# Designing a minibinder for an Aeromicrobium PKD domain-containing protein

The target was a PKD domain-containing protein from Aeromicrobium.

Target sequence: MIEQTFRAYCPVRTAIIGMPCMFAPDQPTSPGAAPAAPAAPTEGDIERAVRELGLPPLEVRIEPATTTLVKVPTNLYAEPEPFERSVDLLGTPVRVRATPSSFTWHHGDGSSQRTTSAGRPYPHLDVTHRYQVPAEDVQVRVDVTYGVEYAIGDEPWQALDAAIVATGLPTTLTVREAAPVLVRP

Starting binder sequence: FIKEFKKFLSKFDFKDKETKEIIEENFKFNEKALKKAKDPKEYAKVFSYFVDQMYELKEELKEQLKKKKQ

Folding the sequences together gives this model.
């Protein structure tokens, strides 16, 4: 809400044009009847703003390669980063930080796996999966759940009650079935 | 174990070049990871995973060959 800061013409001087106080620019409204200050952002306003801002999605990394064989285990990992940004809500600056807390892996074969680890490259092998059926263009993705904190103006950080999920970016995987021919002994 | 698996694998050829290349690339990746292992725990973990991959591949090859004989 914007209040007019200019003074009205002086009431005791009907010759308003040319008055020394005629356009005093900083006249406040009546002190006893001042409009209420705009409401501070609510937790709901902050949650909506964070969802509209869009928290960073993850991309799945696959080892040893993006072609795998049926039943042979495959390593999966992602590289999550904390996210922090400042936004203006209802005229108030609000700092927002999001921390990855859990991960839901969609393997693209109808199965899923939930972890608290984002996986890691070899040799850690935190998150692995075995495909049972050959398929082309399998879409592998990992959805990250963020815990969100916010700070309104100069207030201390507070936790947002709701966790926010960012849907993962798909990575294409091909699952092959071996087609051996026995070489006669 | 690795040598024994390579001997087992030599009993097969593959109709498509891509399958052979995938197997060879997987072996090279895992052998490289074993060489880069920093301590015995890391080595054992990579080795166990590599053995598991070789075992699963071996079983899959046997199953595919069985289907082909039918």
């Amino acid at each position: 809400m914007i209040e007019q800061t200019f003074r009205a013409y002086c009431p005791v001087r009907t010759a308003i044009i040319g008055m020394p106080c005629m356009f005093a620019p900083d006249q406040p409204t009546s002190p006893g009847a001042a409009p209420a200050a705009p409401a501070a952002p609510t937790e709901g306003d902050i949650e909506r703003a964070v969802r509209e801002l869009g928290l960073p999605p993850l991309e799945v990394r696959i080892e040893p390669a993006t072609t795998t064989l049926v039943k042979v285990p495959t390593n999966l990992y992602a590289e999550p980063e904390p996210f922090e940004r400042s936004v203006d809500l209802l005229g108030t600056p609000v700092r927002v930080r999001a921390t990855p807390s859990s991960f839901t892996w969609h393997h693209g074969d109808g199965s899923s796996q939930r972890t608290t680890s984002a996986g890691r490259p070899y040799p850690h092998l935190d998150v692995t999966h075995r495909y049972q059926v050959p398929a082309e263009d399998v879409q592998v993705r990992v959805d990250v759940t963020y815990g969100v904190e916010y700070a309104i103006g100069d207030e201390p950080w507070q936790a947002l009650d709701a966790a926010i999920v960012a849907t993962g970016l798909p990575t294409t995987l091909t699952v092959r079935e071996a087609a051996p021919v026995l070489v006669r002994p | 174990f690795i040598k024994e698996f390579k001997k087992f694998l030599s009993k097969f050829d593959f109709k498509d070049k891509e399958t052979k290349e995938i197997i060879e690339e997987n072996f090279k990746f895992n052998e490289k990871a074993l060489k880069k292992a920093k301590d015995p725990k890391e080595y054992a973990k990579v080795f166990s995973y590599f053995v598991d991959q070789m075992y699963e591949l071996k079983e899959e090859l046997k199953e595919q060959l069985k289907k082909k004989k039918q």

All structures here were computed, and the binding outcomes drawn from them are predictions rather than measurements.

## The binder's third helix

Step 1 made three mutations in the binder's third helix: E42R, E60F and K67E. E42 had rested against target P123, E60 had touched target V70 and formed a salt bridge with K71, and K67 had paired with target E177. The variant was predicted to bind far worse than the starting design, which remained the running best. It could not be placed reliably on the target, so its contacts were unknown. One plausible cost was K67E, which put a negative charge where an acidic partner had been.

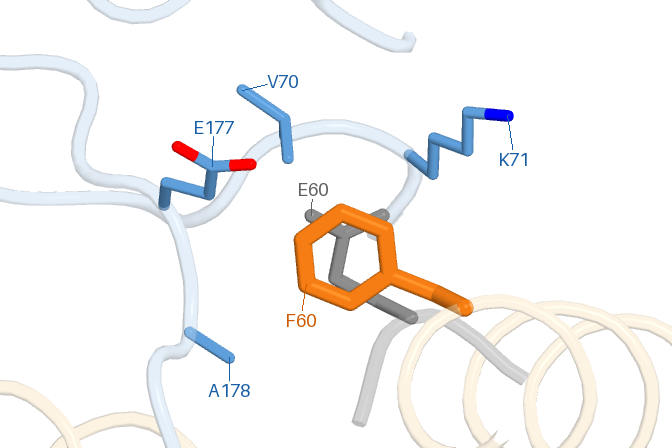
E60F near target V70, K71, E177 and A178, with the old side chain in gray, the new one in orange and target residues in blue. Here and below, any dashes link polar atoms that lie close in one sampled model; the text follows the consensus of the predictions, so the two can differ.

Step 2 combined E56Y and Q64W. Binder E56 had lain against target V72 and P73 and paired with R130, while Q64 had hydrogen-bonded to target E177 and touched P180. Predicted binding was far worse, and no dependable complex emerged. Tryptophan may have been too bulky for glutamine's place, though its effect could not be separated from the tyrosine's.

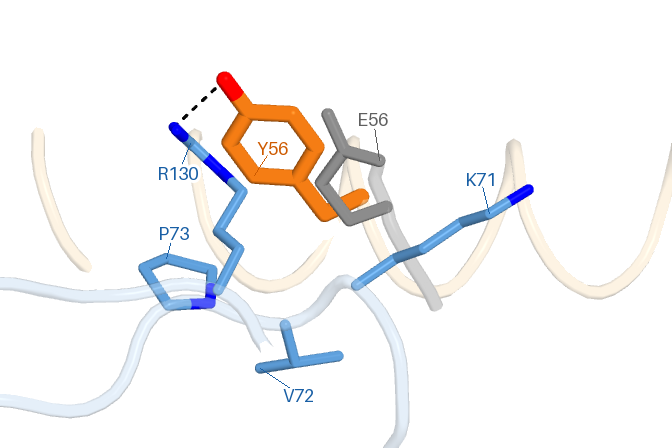
E56Y beside target K71, V72, P73 and R130.

## The binder's loop and its neighbors

Step 3 introduced F12M and D13P in the loop after the first helix, with E18R in the second helix. F12 had touched target P180 and L182, D13 had made a backbone hydrogen bond with target V181, and E18 had paired with target R176. This design was predicted to bind far worse, and its position was uncertain. Proline lacks an amide hydrogen and restricts the backbone, so it may have disrupted the pairing with V181. E18R could also have turned attraction to R176 into repulsion.

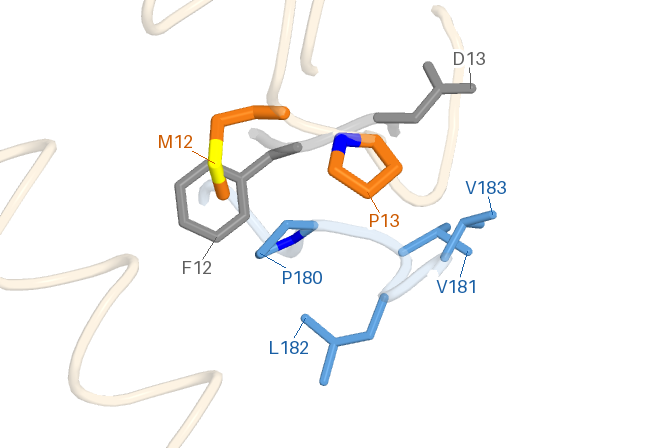
D13P and F12M alongside target P180, V181, L182 and V183.

In step 4, D13P was paired with Q64L, altering the residue whose backbone met target V181 and the one whose side chain bonded to target E177. The variant was predicted to bind far worse, with no reliable placement. The proline was again suspect, but leucine also could not supply glutamine's side-chain hydrogen bond.

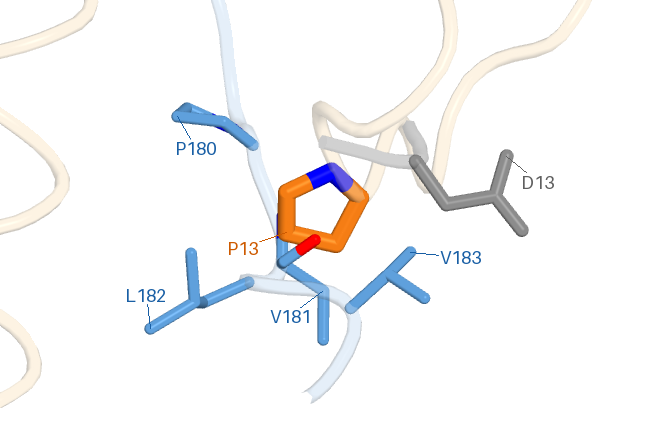
D13P near target P180, V181, L182 and V183, with the variant laid onto the earlier design's pose.

Step 5 brought together F12V, D13K and F29M. The two loop residues had met the target's P180 to L182 stretch, and F29, in the second helix, had lain against target E63, P64 and Y122. The prediction was for worse binding, without a trustworthy arrangement of the chains. Replacing two aromatic rings with smaller side chains may have reduced nonpolar contact at both sites.

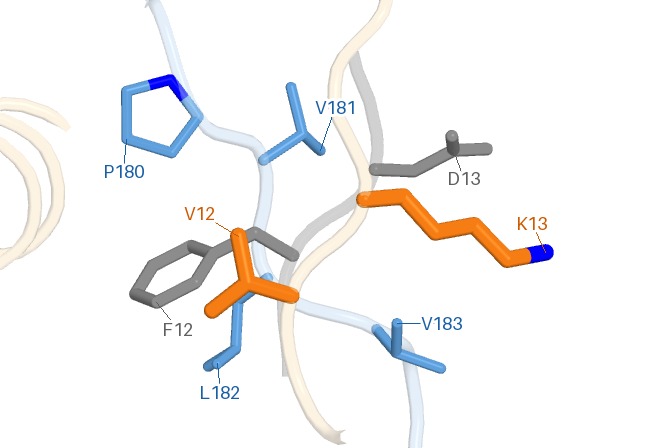
F12V and D13K alongside target P180, V181, L182 and V183.

Step 6 tested F12Y, Q53R and Q64E. F12 and Q64 had both touched target P180, with Q64 also bonding to E177. Q53, in the third helix, had sat against target V72 and P73, hydrogen-bonding to the P73 backbone and to Y122. The design was predicted to bind far worse, and its contacts could not be established. Arginine may have been too long for the space Q53 occupied, and a glutamate at 64 would be expected to repel target E177.

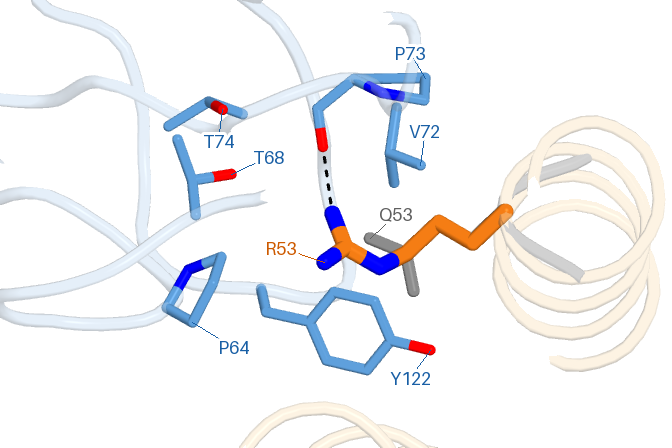
Q53R among target P64, T68, V72, P73, T74 and Y122.

## Charged and nonpolar patches across the interface

The mutations of step 7, E18I and D52N, each replaced an acid that had formed a salt bridge: E18 with target R176, and third-helix D52 with target R130. Binding was predicted to be worse. Although no credible complex was obtained, weaker attraction to these arginines was a reasonable explanation.

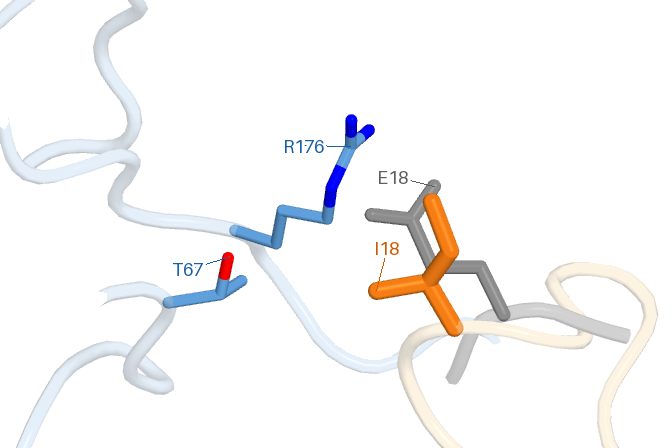
E18I near target T67 and R176.

Step 8 made E42S and L61E in the third helix, where E42 had touched target P123 and L61 had touched target P180. The variant was predicted to bind far worse and had no well-defined position. L61E was a likely contributor, since a charged carboxylate is a poor partner for a nonpolar proline ring, but E42S was not tested separately.

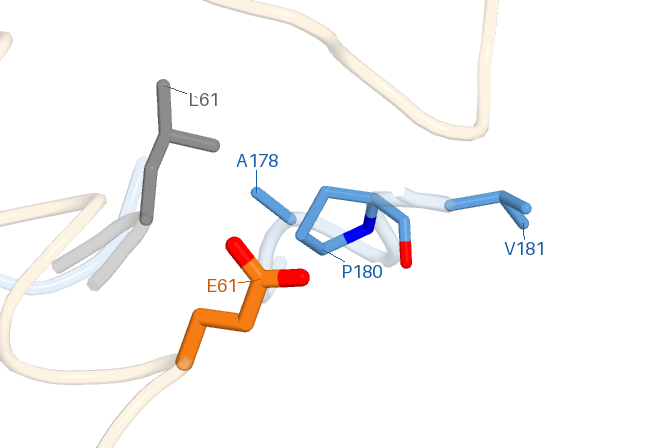
L61E near target A178, P180 and V181, with the variant laid onto the earlier design's pose.

Step 9 combined F5L, D13K and E60D. F5, in the first helix, had made no steady target contact. D13 had bonded to target V181 through its backbone, and E60 had paired with target K71. Worse binding was predicted, and the placement was too uncertain to reveal why. F5L might have acted indirectly, through the binder's own fold.

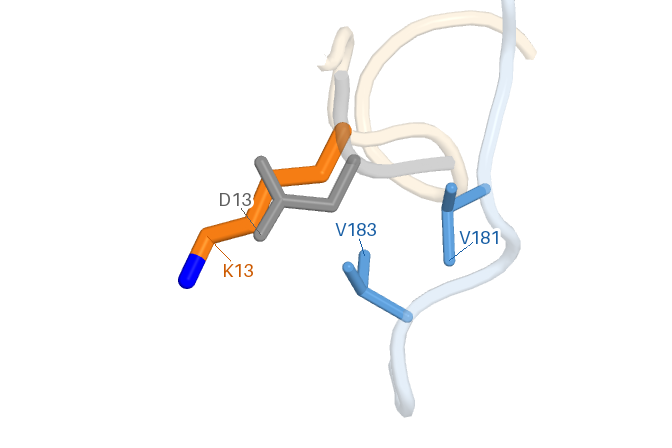
D13K beside target V181 and V183.

Step 10 used F29M and Q53V. Both original residues had reached target Y122, F29 by lying against it and Q53 through a hydrogen bond, and Q53 had also bonded to the target's P73 backbone. This pair was predicted to bind worse, again without a dependable complex. Valine's side chain cannot make those bonds and methionine lacks a flat ring, so either could have loosened this region. The starting design was still the running best.

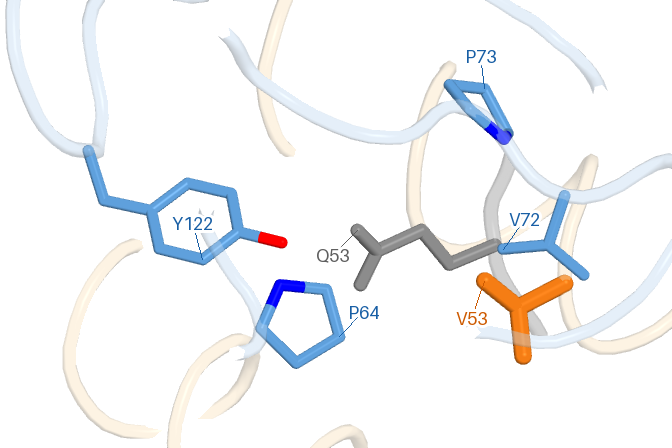
Q53V among target P64, V72, P73 and Y122.

## Contacts around target A178 and Y122

Step 11 introduced T19V in the second helix and K68L near the end of the third. T19 had touched target A178, and K68 had hydrogen-bonded to the backbone of target P180. The variant was predicted to bind far better and became the running best. V19 kept the A178 contact and also reached target L69, while L68 only grazed target P180, V181 and L182.

Elsewhere, binder F14 gained contact with target A178, Q64 with A179, and D16 formed a salt bridge with R176. Binder K11 lost its backbone bond to target V183, F12 its contact with L182, and K15 its contact with V181. Exchanging threonine's hydroxyl for a methyl plausibly suited the nonpolar L69 and A178 patch, although the gain belonged to the pair of mutations.

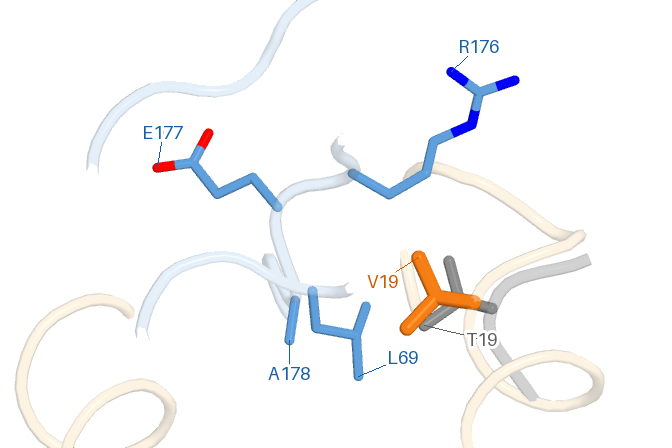
T19V near target L69, R176, E177 and A178.

Step 12 added K11A and F12Y to this new running best, in which K11 only brushed target V183 and F12 only brushed P180. The result was predicted to bind far worse. A11 made marginal contact with target L182, as did Y12 with P180 and L182. Such faint contacts did not explain so large a loss.

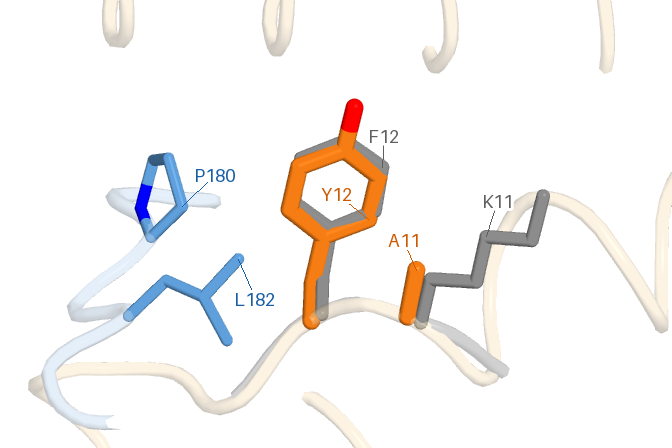
F12Y and K11A near target P180 and L182.

Step 13 made F29Y and K45E. F29 had rested against target E63, P64 and Y122, and third-helix K45 had touched target H124 and hydrogen-bonded to its backbone. Far worse binding was predicted, and the binder could no longer be placed reliably. Glutamate cannot donate a hydrogen bond as lysine does, and tyrosine's added hydroxyl may have fitted poorly at 29.

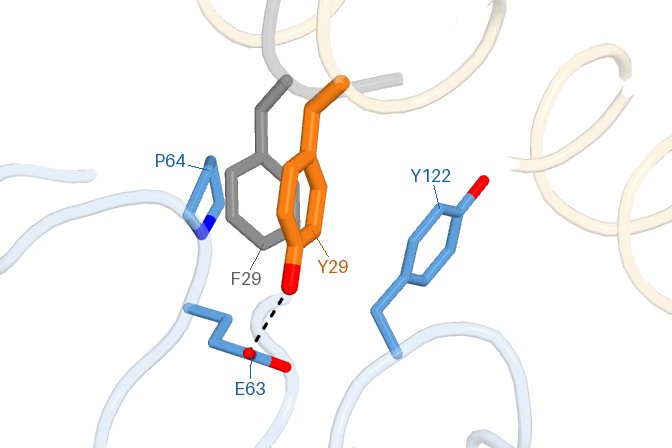
F29Y beside target E63, P64 and Y122.

Step 14 paired D13E with L68Q. D13 had held the backbone bond to target V181, and L68 had lightly touched target P180 to L182. The design was predicted to bind worse than the running best. E13 kept the bond and reached target V183, and Q68 hydrogen-bonded to the target's P180 backbone. Binder K15 regained contact with target V181, while Q64 lost contact with A179. Restoring a hydrogen bond at 68 was therefore not enough, perhaps because leucine better suited the nonpolar surroundings.

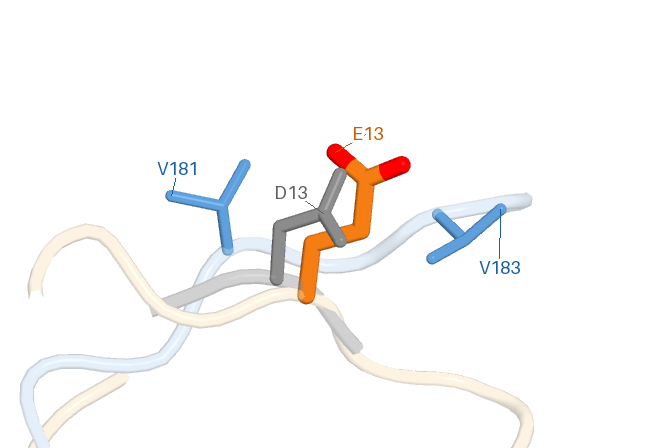
D13E beside target V181 and V183.

## The target's K71 and V181 regions

Step 15 introduced E18D and E56F. E18 had paired with target R176, while E56 had touched target K71 and paired with R130. The variant was predicted to bind better and became the running best, carrying T19V and K68L with it. D18 preserved the salt bridge, and F56 lay against target P73 and R130. Binder L57 gained contact with target V72, and Q53 gained a bond to the P73 backbone while losing its bond to Y122.

A ring against proline and arginine's long side chain may have compensated for the lost salt bridge at 56. This also suggested that step 2 had suffered from Q64W or tyrosine's hydroxyl rather than from an aromatic ring at 56 as such.

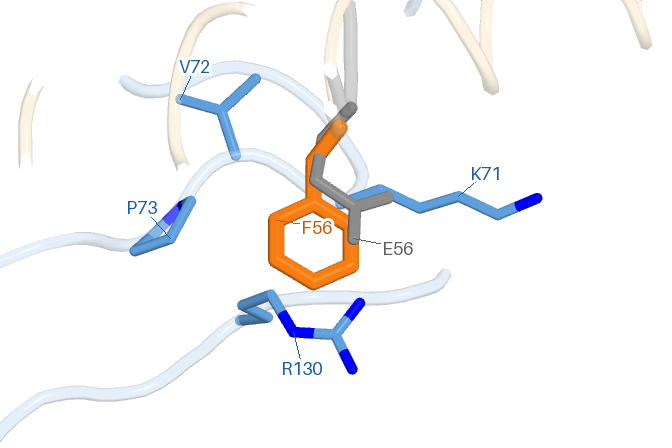
E56F beside target K71, V72, P73 and R130.

Step 16 combined D13K with L34V. D13 had bonded to the target's V181 backbone, whereas L34, in the second helix, had no steady target contact. Predicted binding was far worse. K13 retained the bond and touched target V183, and V34 likewise made no steady contact. Binder Q53 regained its bond to target Y122, while V46 lost contact with that residue. These shifts did not clearly account for the loss, but valine favors helices less than leucine does and may have disturbed the fold.

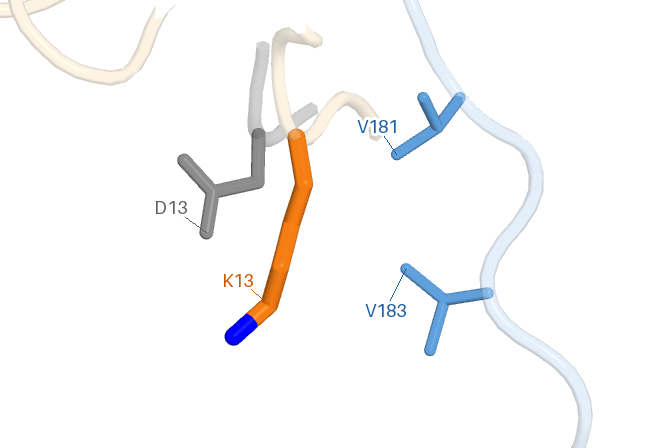
D13K beside target V181 and V183.

Step 17 made D13K, E60D and L61I. D13 had supplied the backbone bond to target V181, E60 had paired with target K71 while lying near the like-charged E177, and L61 had touched target A178 and P180. The variant was predicted to bind better and became the running best. K13 kept the bond and reached V183, D60 touched K71 without a salt bridge and remained near E177, and I61 retained both nonpolar contacts. Binder L57 gained contact with target L69 as V19 lost it, and Q64 switched its hydrogen bond from target E177 to the A178 backbone.

A subtle repacking may have helped, but no single mutation could be credited. Because D13K and E60D were tolerated here, suspicion shifted toward L34V in step 16 and, less firmly given the different background, F5L in step 9.

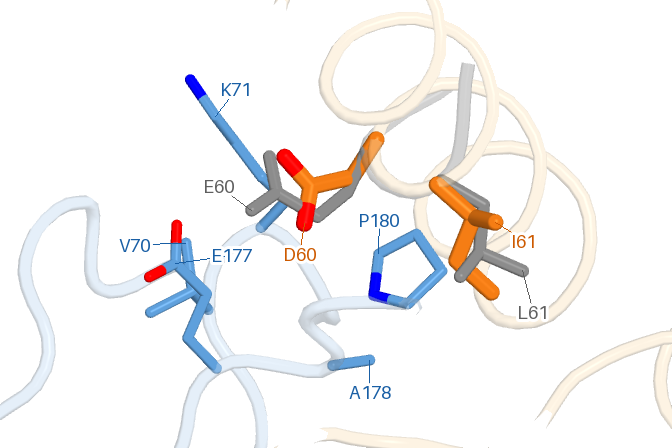
E60D and L61I near target V70, K71, E177, A178 and P180.

## What the target wants from a binder

The best design overall came from step 17 and carried D13K, E18D, T19V, E56F, E60D, L61I and K68L. It was predicted to bind far better than the starting design, with a confidently modeled interface.

Final binder sequence: FIKEFKKFLSKFKFKDKDVKEIIEENFKFNEKALKKAKDPKEYAKVFSYFVDQMYFLKEDIKEQLKKLKQ

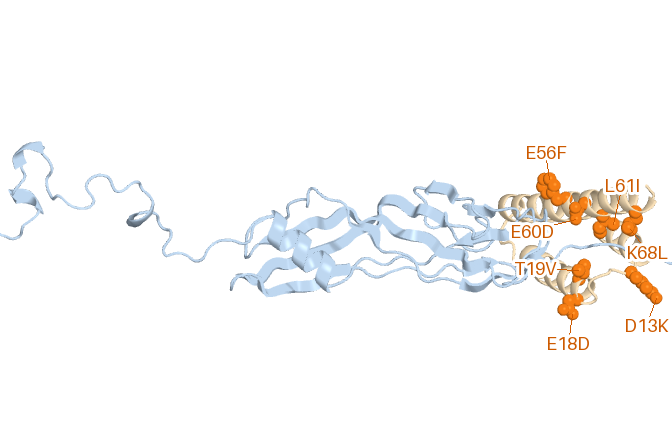
The whole final complex, with the target in pale blue, the binder in pale orange and side chains that differ from the start as orange spheres.

The predictions favored a binder loop that paired through its backbone with the target, from position 13 to V181 and from 15 to A179. They also favored nonpolar side chains over target A178 to L182, supplied by binder F12, F14, V19, I61, L65 and L68, and around target L69, supplied by I22, I23 and L57. An acid near target R176 was a recurring feature, provided in the final model by binder D16.

Around target P73 and Y122, the favored design used aromatic rings at binder positions 29, 49 and 56, with hydrogen bonds from N30, K45, Y49 and Q53. Glutamine at 64 supplied another bond near target E177. The salt bridges at binder positions 56 and 60 proved dispensable in the models.

The predictions argued against proline at binder position 13, acids at 45, 61, 64 or 67, and losing the acid at 18. Every variant that replaced F12, F29, Q53 or Q64 was also predicted to bind worse, as were those that shrank F5 or L34, which made no steady target contact. Since every step changed several residues, these cautions apply most firmly to the combinations tested.